The target is a HIT domain-containing protein from Prevotella, possibly just one domain of it. The binding site combines a helical patch, histidine-bearing strands and several loops, and the binder is a helical minibinder of 63 residues.

Target sequence: MKSDPKDCLYCQNNETLHSLMLEVTELSVSRVFIFKEQTYKGRCLVAYKDHVDDLNLLSDDNRNAFMDDVARVTRAMQKLFHPDKINYGAYSDTLEHLHFHLVPKYTGGPDFGGVFRMNPQNIYLTDGEYAQMAEALRKELE

Starting binder: QSPRELLQMDPFDFALYFIRQMRQQGIDAAELLAQGPDAFLEALNAFQEELYREAEEEEADSQ

Co-folded model of the target and the binder:
């Protein structure tokens, strides 16, 4: 049974959402965010535009558009941050709104070669750095 | 759930867990949210740091 959109941070665009991440732009069928905790510099989220729990619940056209949006963000991240690898994760047992974490990794950097940590410790940027990152991503995704 | 398992929750699920834990202790996390994202993040980060400390203590106790 799908969760109620009124309990979903993405659908409500609420203060919990804004405490954790910064919205960058909207794409074809998705919203793109910078995750505020930046242990993996450039970490983004791509959330489907509507309250839908899983890839298998989308029409073929919408599923393909969503994965294309994810790939567009990947290409932007590769150009801007030059990661050695990007990890993808969709782990949300309670929040039933489809989203992917896009987690750039760097040789010699945190957790390279292993599983990324969902809630790592305490690397935050300045307001100016967030603004620069958001603008760079927005320009690449135009 | 162990500290390590809690730290692997999706960040929104983790934030909701934190809010519920504060409420069960009589602390209204919604007031922190109303003060802005920095106040909420500071409290959430303190909770997260305690979980990391607990996880390290469990590993040390098992050696």

On the target, the helical patch includes E15, T16, S19 and L20, the strands supply F35, H99 and H101, and the main loop stretches run from Y91 to L95 and from V115 to Y124. Every structure here, and every gain, loss or neutral effect, is a computational estimate and not a measurement. Each step makes replacements in the current lead, the best binder so far, and is compared with it.

## Step 1: P11Y/P37D

Binder P11, in helix 2, rests against target F35, H101 and M118, while P37, in helix 4, lies against target S19. In silico, P11Y/P37D should leave affinity about the same, so the starting design remains the lead.

Y11 reaches target L20 and M21, keeping F35 and M118 but leaving H101. D37 hydrogen-bonds to S19 and forms a salt bridge with target K36. Binder F12 gains contacts, but D13 and E49 lose hydrogen bonds to the target, so gains and losses may cancel.

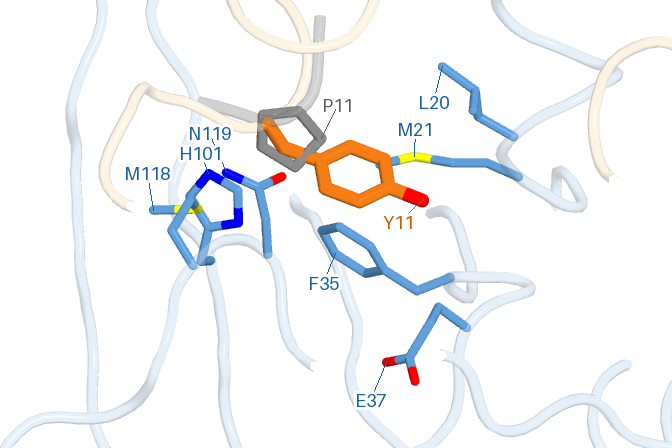
P11Y near target L20, M21, F35, H101 and M118, with the old side chain gray, the new one orange and target residues blue. These views use one predicted model apiece and draw its polar contacts as dashes; the text counts only contacts that most of the models share.

## Step 2: Q8Y/E49Q

Binder Q8, in helix 1, hydrogen-bonds to the backbone of target M118, and E49, in helix 4, to target N122. The Q8Y/E49Q variant's predicted affinity is lower than the current lead's.

The model cannot place this variant reliably. A bulky ring may fit poorly at position 8, or losing the charge at 49 may weaken its hydrogen bonding; the pair cannot separate these explanations.

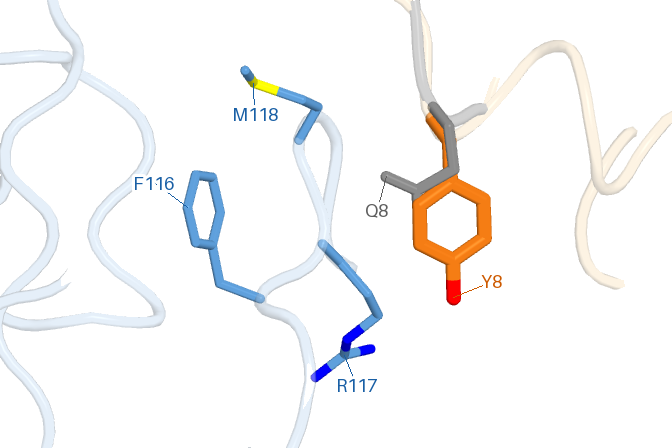
Q8Y beside target F116, R117 and M118.

## Step 3: L7Q/D10M

Binder L7, in helix 1, uses its backbone to hydrogen-bond with target N119. D10, in the following loop, lies against target Y91 and S92 and hydrogen-bonds to H99 and H101. L7Q/D10M is predicted to weaken affinity.

No dependable pose emerges. Methionine cannot reproduce a carboxylate's hydrogen bonds to histidines, which makes D10M a plausible cause, though L7Q may contribute.

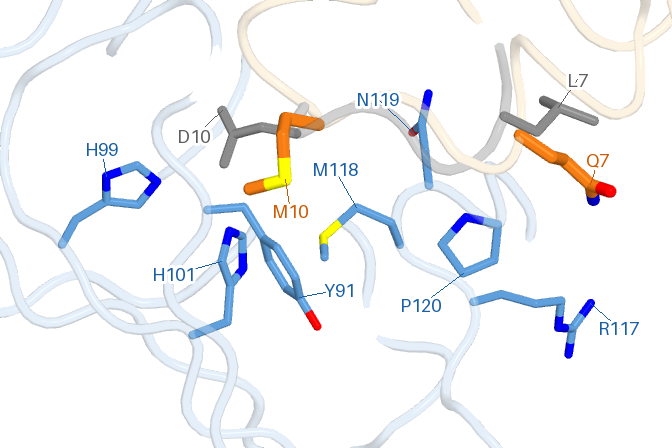
L7Q/D10M with target Y91, H99, H101, M118 and N119.

## Step 4: L7A/N45F

This step pairs a replacement at binder L7, the backbone partner of target N119, with one at N45 in helix 4. N45 touches target N122 and Y124 and hydrogen-bonds to the latter. For L7A/N45F, predicted affinity is compromised.

The binding arrangement is uncertain. Phenylalanine lacks asparagine's hydrogen-bonding amide, and alanine removes bulk that may support helix 1, so either could be responsible.

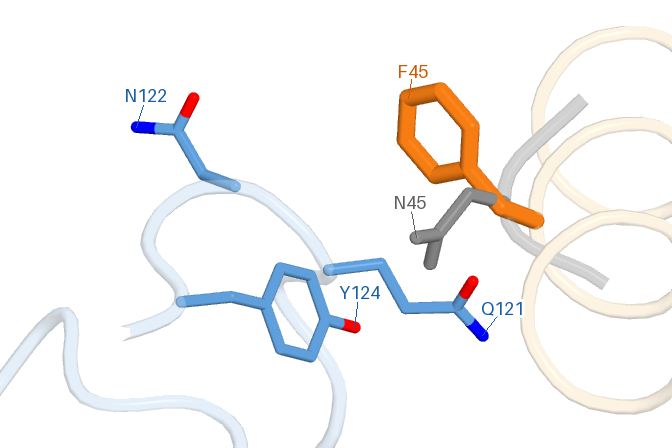
N45F near target Q121, N122 and Y124.

## Step 5: D13H/L44V

Binder D13, in helix 2, touches target T94 and hydrogen-bonds to the backbone of T94 and L95. L44, in helix 4, only grazes target L20. Compared with the current lead, the binder carrying D13H/L44V shows a predicted loss of affinity.

Its position on the target is unresolved. Aspartate is well suited to accepting hydrogen bonds from a loop's backbone NH groups, and histidine probably does this less well. Valine also favors helices less than leucine does.

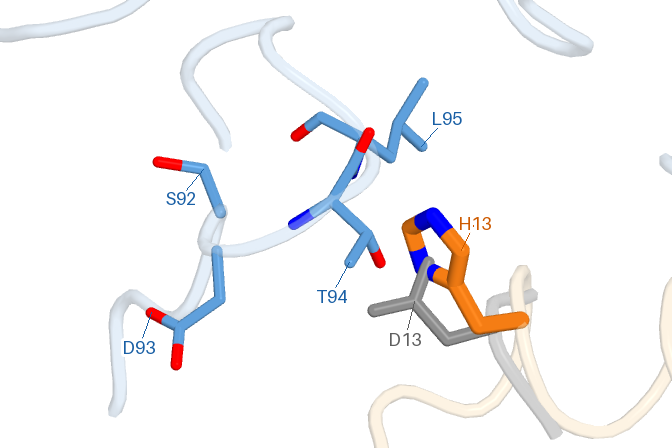
D13H beside the target loop of S92, D93, T94 and L95.

## Step 6: M9Q/Q48K

Binder M9, in the loop after helix 1, hydrogen-bonds through its backbone to target N119. Q48, in helix 4, touches N119 and bonds to the backbone of target N119 and P120. M9Q/Q48K is expected to help binding, and it becomes the current lead.

Q9 keeps the backbone bond. K48 still contacts N119 and bonds to P120, but trades the N119 backbone bond for one to target N122. Binder D13 also gains a bond to the backbone of target D93. Lysine's long, flexible donor may suit this oxygen-rich loop, although neither replacement is tested alone.

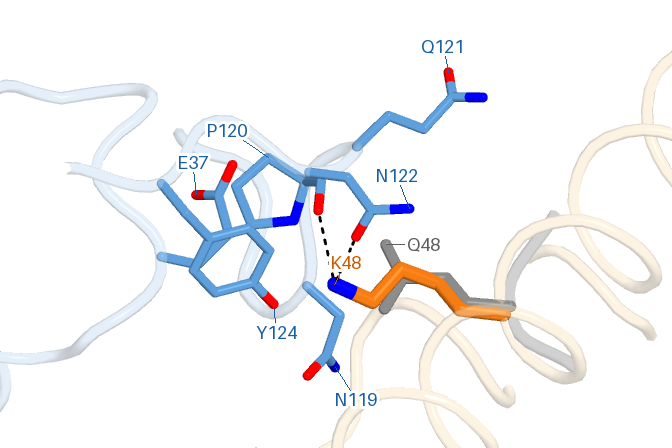
Q48K with target E37, N119, P120, Q121 and N122.

## Step 7: E49D

In the current lead, binder E49 hydrogen-bonds to target Q121 and N122. In silico, E49D should raise affinity, and it is carried forward.

D49 keeps both partners, and neighboring K48 now also touches Q121. As the only replacement, E49D earns the credit. Aspartate offers the same charge on a shorter side chain, which may let the helix sit closer and cost less flexibility on binding.

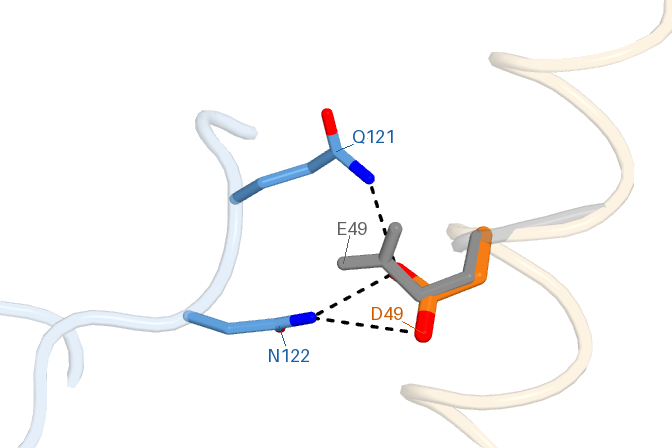
E49D beside target Q121 and N122.

## Step 8: L33M

Binder L33, in helix 3, lies against target E15. The L33M variant's computed affinity is about the same as the current lead's, and the replacement is not kept.

M33 touches target T16 instead. Exchanging one nonpolar contact for another at the edge of the site apparently matters little.

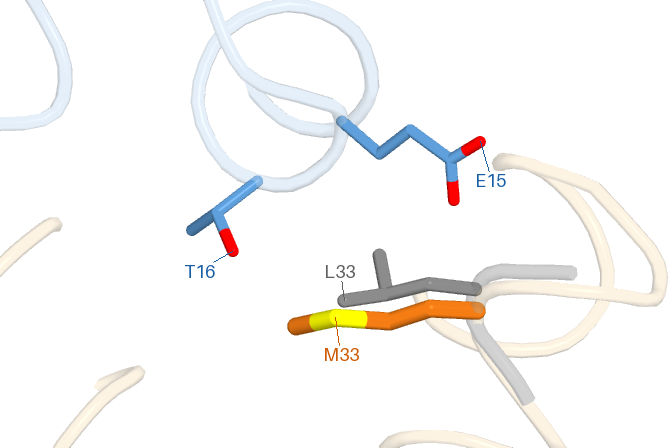
L33M near target E15 and T16.

## Step 9: L6E/A15S

Binder L6, in helix 1, brushes target N119, and A15, in helix 2, has only glancing contact with target T16 and L20. L6E/A15S is predicted to weaken affinity sharply.

There is no trustworthy pose, and such light contacts do not explain so large a loss. Both replacements make nonpolar positions polar, so they may disturb the binder's own packing.

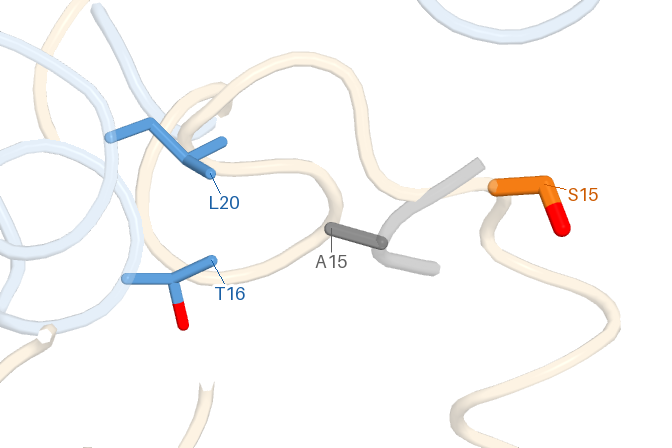
A15S, laid onto the earlier design's pose, near target T16 and L20.

## Step 10: D10Q

Binder D10 still sits against target Y91 and S92 and hydrogen-bonds to H99 and H101. With D10Q, predicted affinity is severely compromised.

The model finds no convincing placement, and here a single replacement is responsible. Glutamine can hydrogen-bond, but it is longer and uncharged. Taken with the methionine in step 3, this suggests that the histidines need aspartate's short reach, its charge, or both.

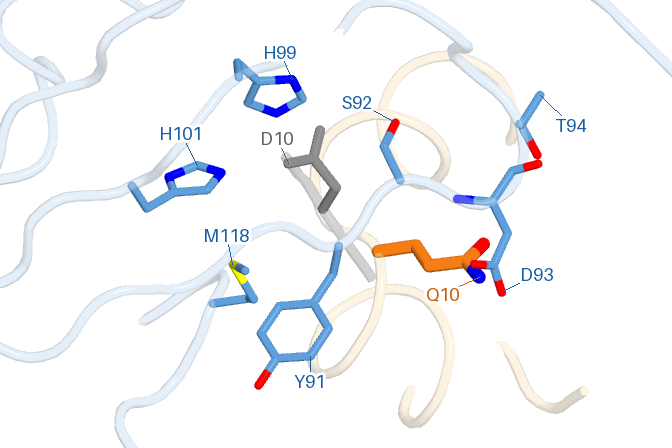
D10Q, laid onto the earlier design's pose, with target Y91, S92, H99 and H101.

## Step 11: L32I/E50A

Neither binder L32, in helix 3, nor E50, in helix 4, makes lasting contact with the target. Compared with the current lead, the binder carrying L32I/E50A shows a predicted gain in affinity and takes its place.

I32 and A50 also stay clear of the target, so contacts do not explain the gain. An indirect effect on the binder's packing or helix stability is possible.

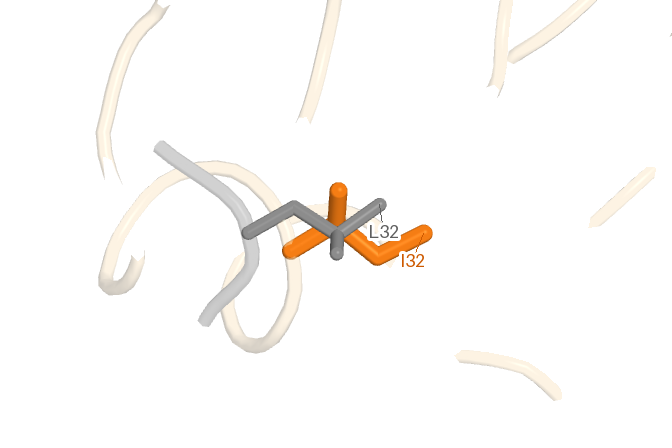
L32I, with no target residue close enough to be drawn.

## Step 12: P11Q/K48L

Binder P11 rests against target F35 and H101. K48 touches target N119 and Q121 and hydrogen-bonds to N122 and the P120 backbone. P11Q/K48L is expected to hurt binding badly.

No reliable complex is obtained. Leucine cannot make lysine's side-chain hydrogen bonds, and glutamine brings a polar group to a largely nonpolar contact. Either mismatch could account for the loss.

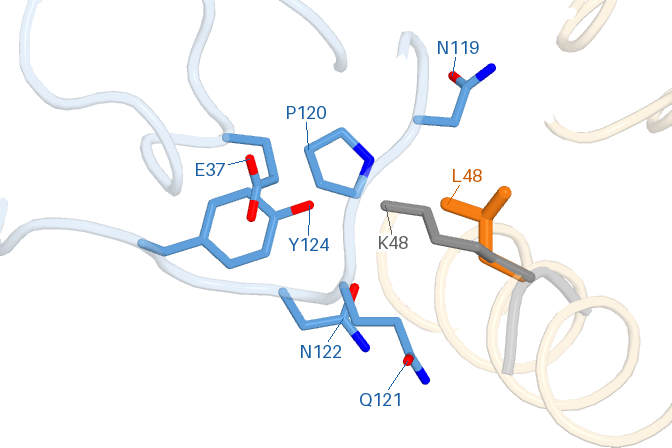
K48L, laid onto the earlier design's pose, with target N119, P120, Q121 and N122.

## Step 13: P11I/F14R

Both positions lie in binder helix 2, P11 against target F35 and H101, and F14 against target N119. In silico, P11I/F14R should lower affinity greatly.

The pose is again undetermined. Proline is not indispensable, since the tyrosine variant in step 1 holds level. Branched isoleucine may fit less well, or arginine may disrupt the packing that F14 provides.

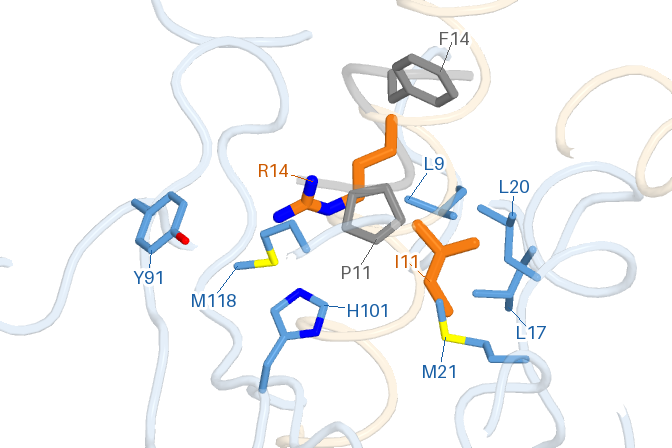
P11I/F14R, laid onto the earlier design's pose, near target L20, M21, Y91, H101 and M118.

## Step 14: F40Y/L41R

In binder helix 4, F40 just skims target S19, and L41 lies against target Y124. The F40Y/L41R variant's modelled affinity is lower than the current lead's.

Y40 makes fuller contact with S19 and R41 still touches Y124, but binder P37 loses its contact with S19. The larger, more polar side chains may shift this end of the helix, though the contacts explain the loss only weakly.

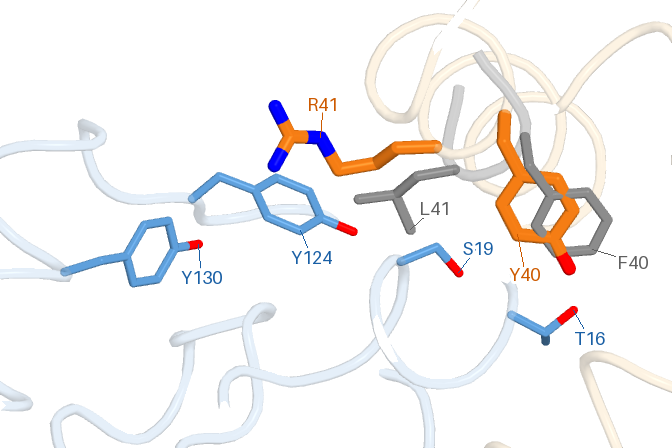
F40Y/L41R with target T16, S19, Y124 and Y130.

## Step 15: F12G/L33K

Binder F12, in helix 2, nestles against target L9, T16 and L95, while L33 touches target E15. F12G/L33K is predicted to improve affinity and becomes the current lead.

G12 has only faint contact with target L9, L20 and L95, and K33 with E15 and T16, with no salt bridge evident. Meanwhile binder L16 settles against L95 and the P37 backbone hydrogen-bonds to target S19, although K48 leaves Q121. Removing the ring may let the binder seat differently, but the credit belongs to the pair.

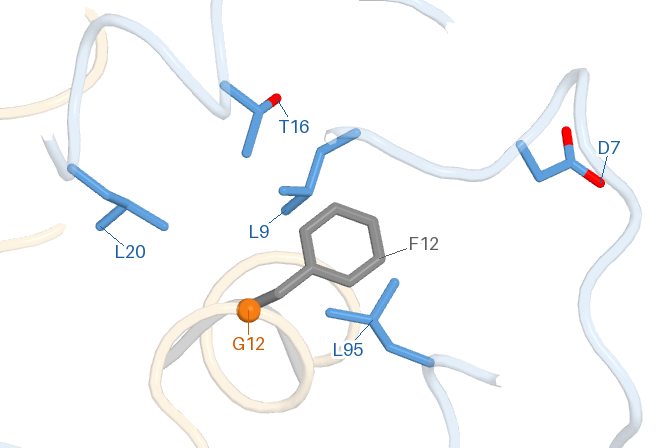
F12G near target L9, T16, L20 and L95.

## Step 16: Q8R/R20Q

Binder Q8 now touches target M118 and hydrogen-bonds to Y91 and the backbone of F116 and M118. Binder R20, in helix 2, has no persistent target contact. For Q8R/R20Q, predicted affinity is essentially unaltered, and the lead stays.

R8 only grazes target M118 and N119, and Q20 remains off the interface. Binder L7 loses its backbone-to-backbone bond with N119, while F40 gains contact with target S19. Holding level despite these losses suggests that Q8's hydrogen bonds are dispensable or are compensated for.

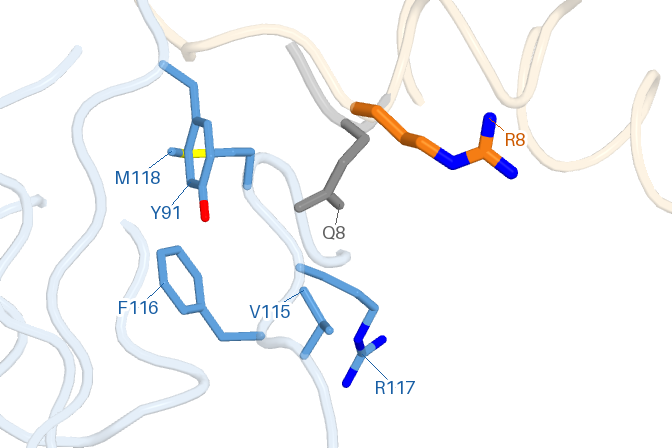
Q8R with target Y91, F116, R117 and M118.

## Step 17: L7I/Y52Q

Binder L7 bonds through its backbone to target N119. Y52, in helix 4, hydrogen-bonds to the N119 backbone and lies against target Q121. Compared with the current lead, the binder carrying L7I/Y52Q shows a predicted loss of affinity.

I7 barely reaches N119, Q52 has no stable contact, and binder Q8 loses its hydrogen bonds. New contacts from binder P11, K33 and F40 evidently do not compensate. The likely cause is a looser hold on the target's N119 loop, now weakened from both sides.

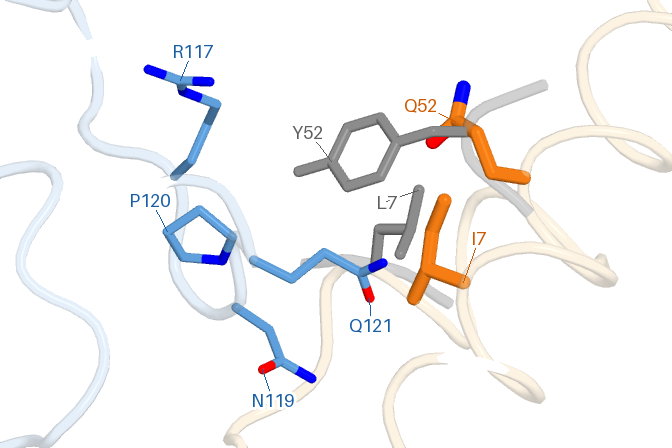
L7I/Y52Q with target R117, N119, P120 and Q121.

## What this target wants from a binder

The best design overall comes from step 15 and carries M9Q/F12G/L32I/L33K/Q48K/E49D/E50A. Its predicted binding is far better than the starting design's, and its interface is modelled with confidence.

Final binder: QSPRELLQQDPGDFALYFIRQMRQQGIDAAEIKAQGPDAFLEALNAFKDALYREAEEEEADSQ

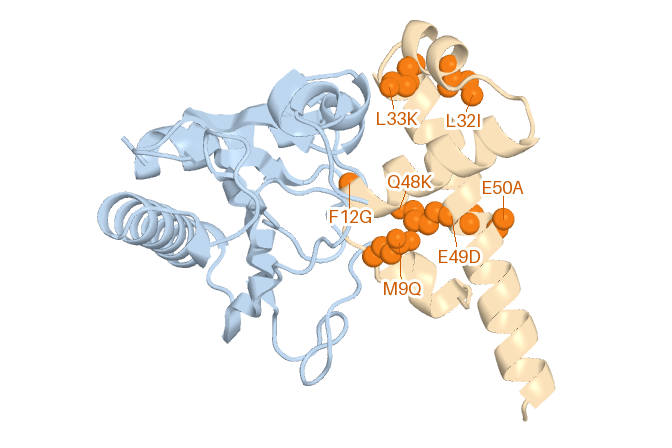
The final complex, with the target pale blue, the binder pale orange and the side chains that differ from the start shown as orange spheres.

Near the target's histidines, the predictions favor short acidic side chains. Binder D10, bonded to target H99 and H101, has the clearest support, since even glutamine is heavily penalized. D13 complements it by bonding to target S92 and the backbone from D93 to L95. Between them, P11 meets target F35, H101 and M118, while position 12 needs no large hydrophobic group.

Along the target loop from N119 to Y124, the predictions favor well-placed hydrogen bonds. These come from the binder backbone at positions 7 and 9, an amide at 45, lysine at 48, tyrosine at 52 and, at 49, aspartate in preference to glutamate. Binder F14, L16, P37, F40 and L41 supply nonpolar contact around these bonds, and position 33 appears tolerant.

The predictions argue against replacing D10 and, less directly, against nonpolar residues at 45 or 48, histidine at 13, or polar residues at 6, 14, 15 and 41. Every variant that replaces L7 also fares worse. Apart from D10, these warnings rest on paired replacements, so they are less certain for any single position.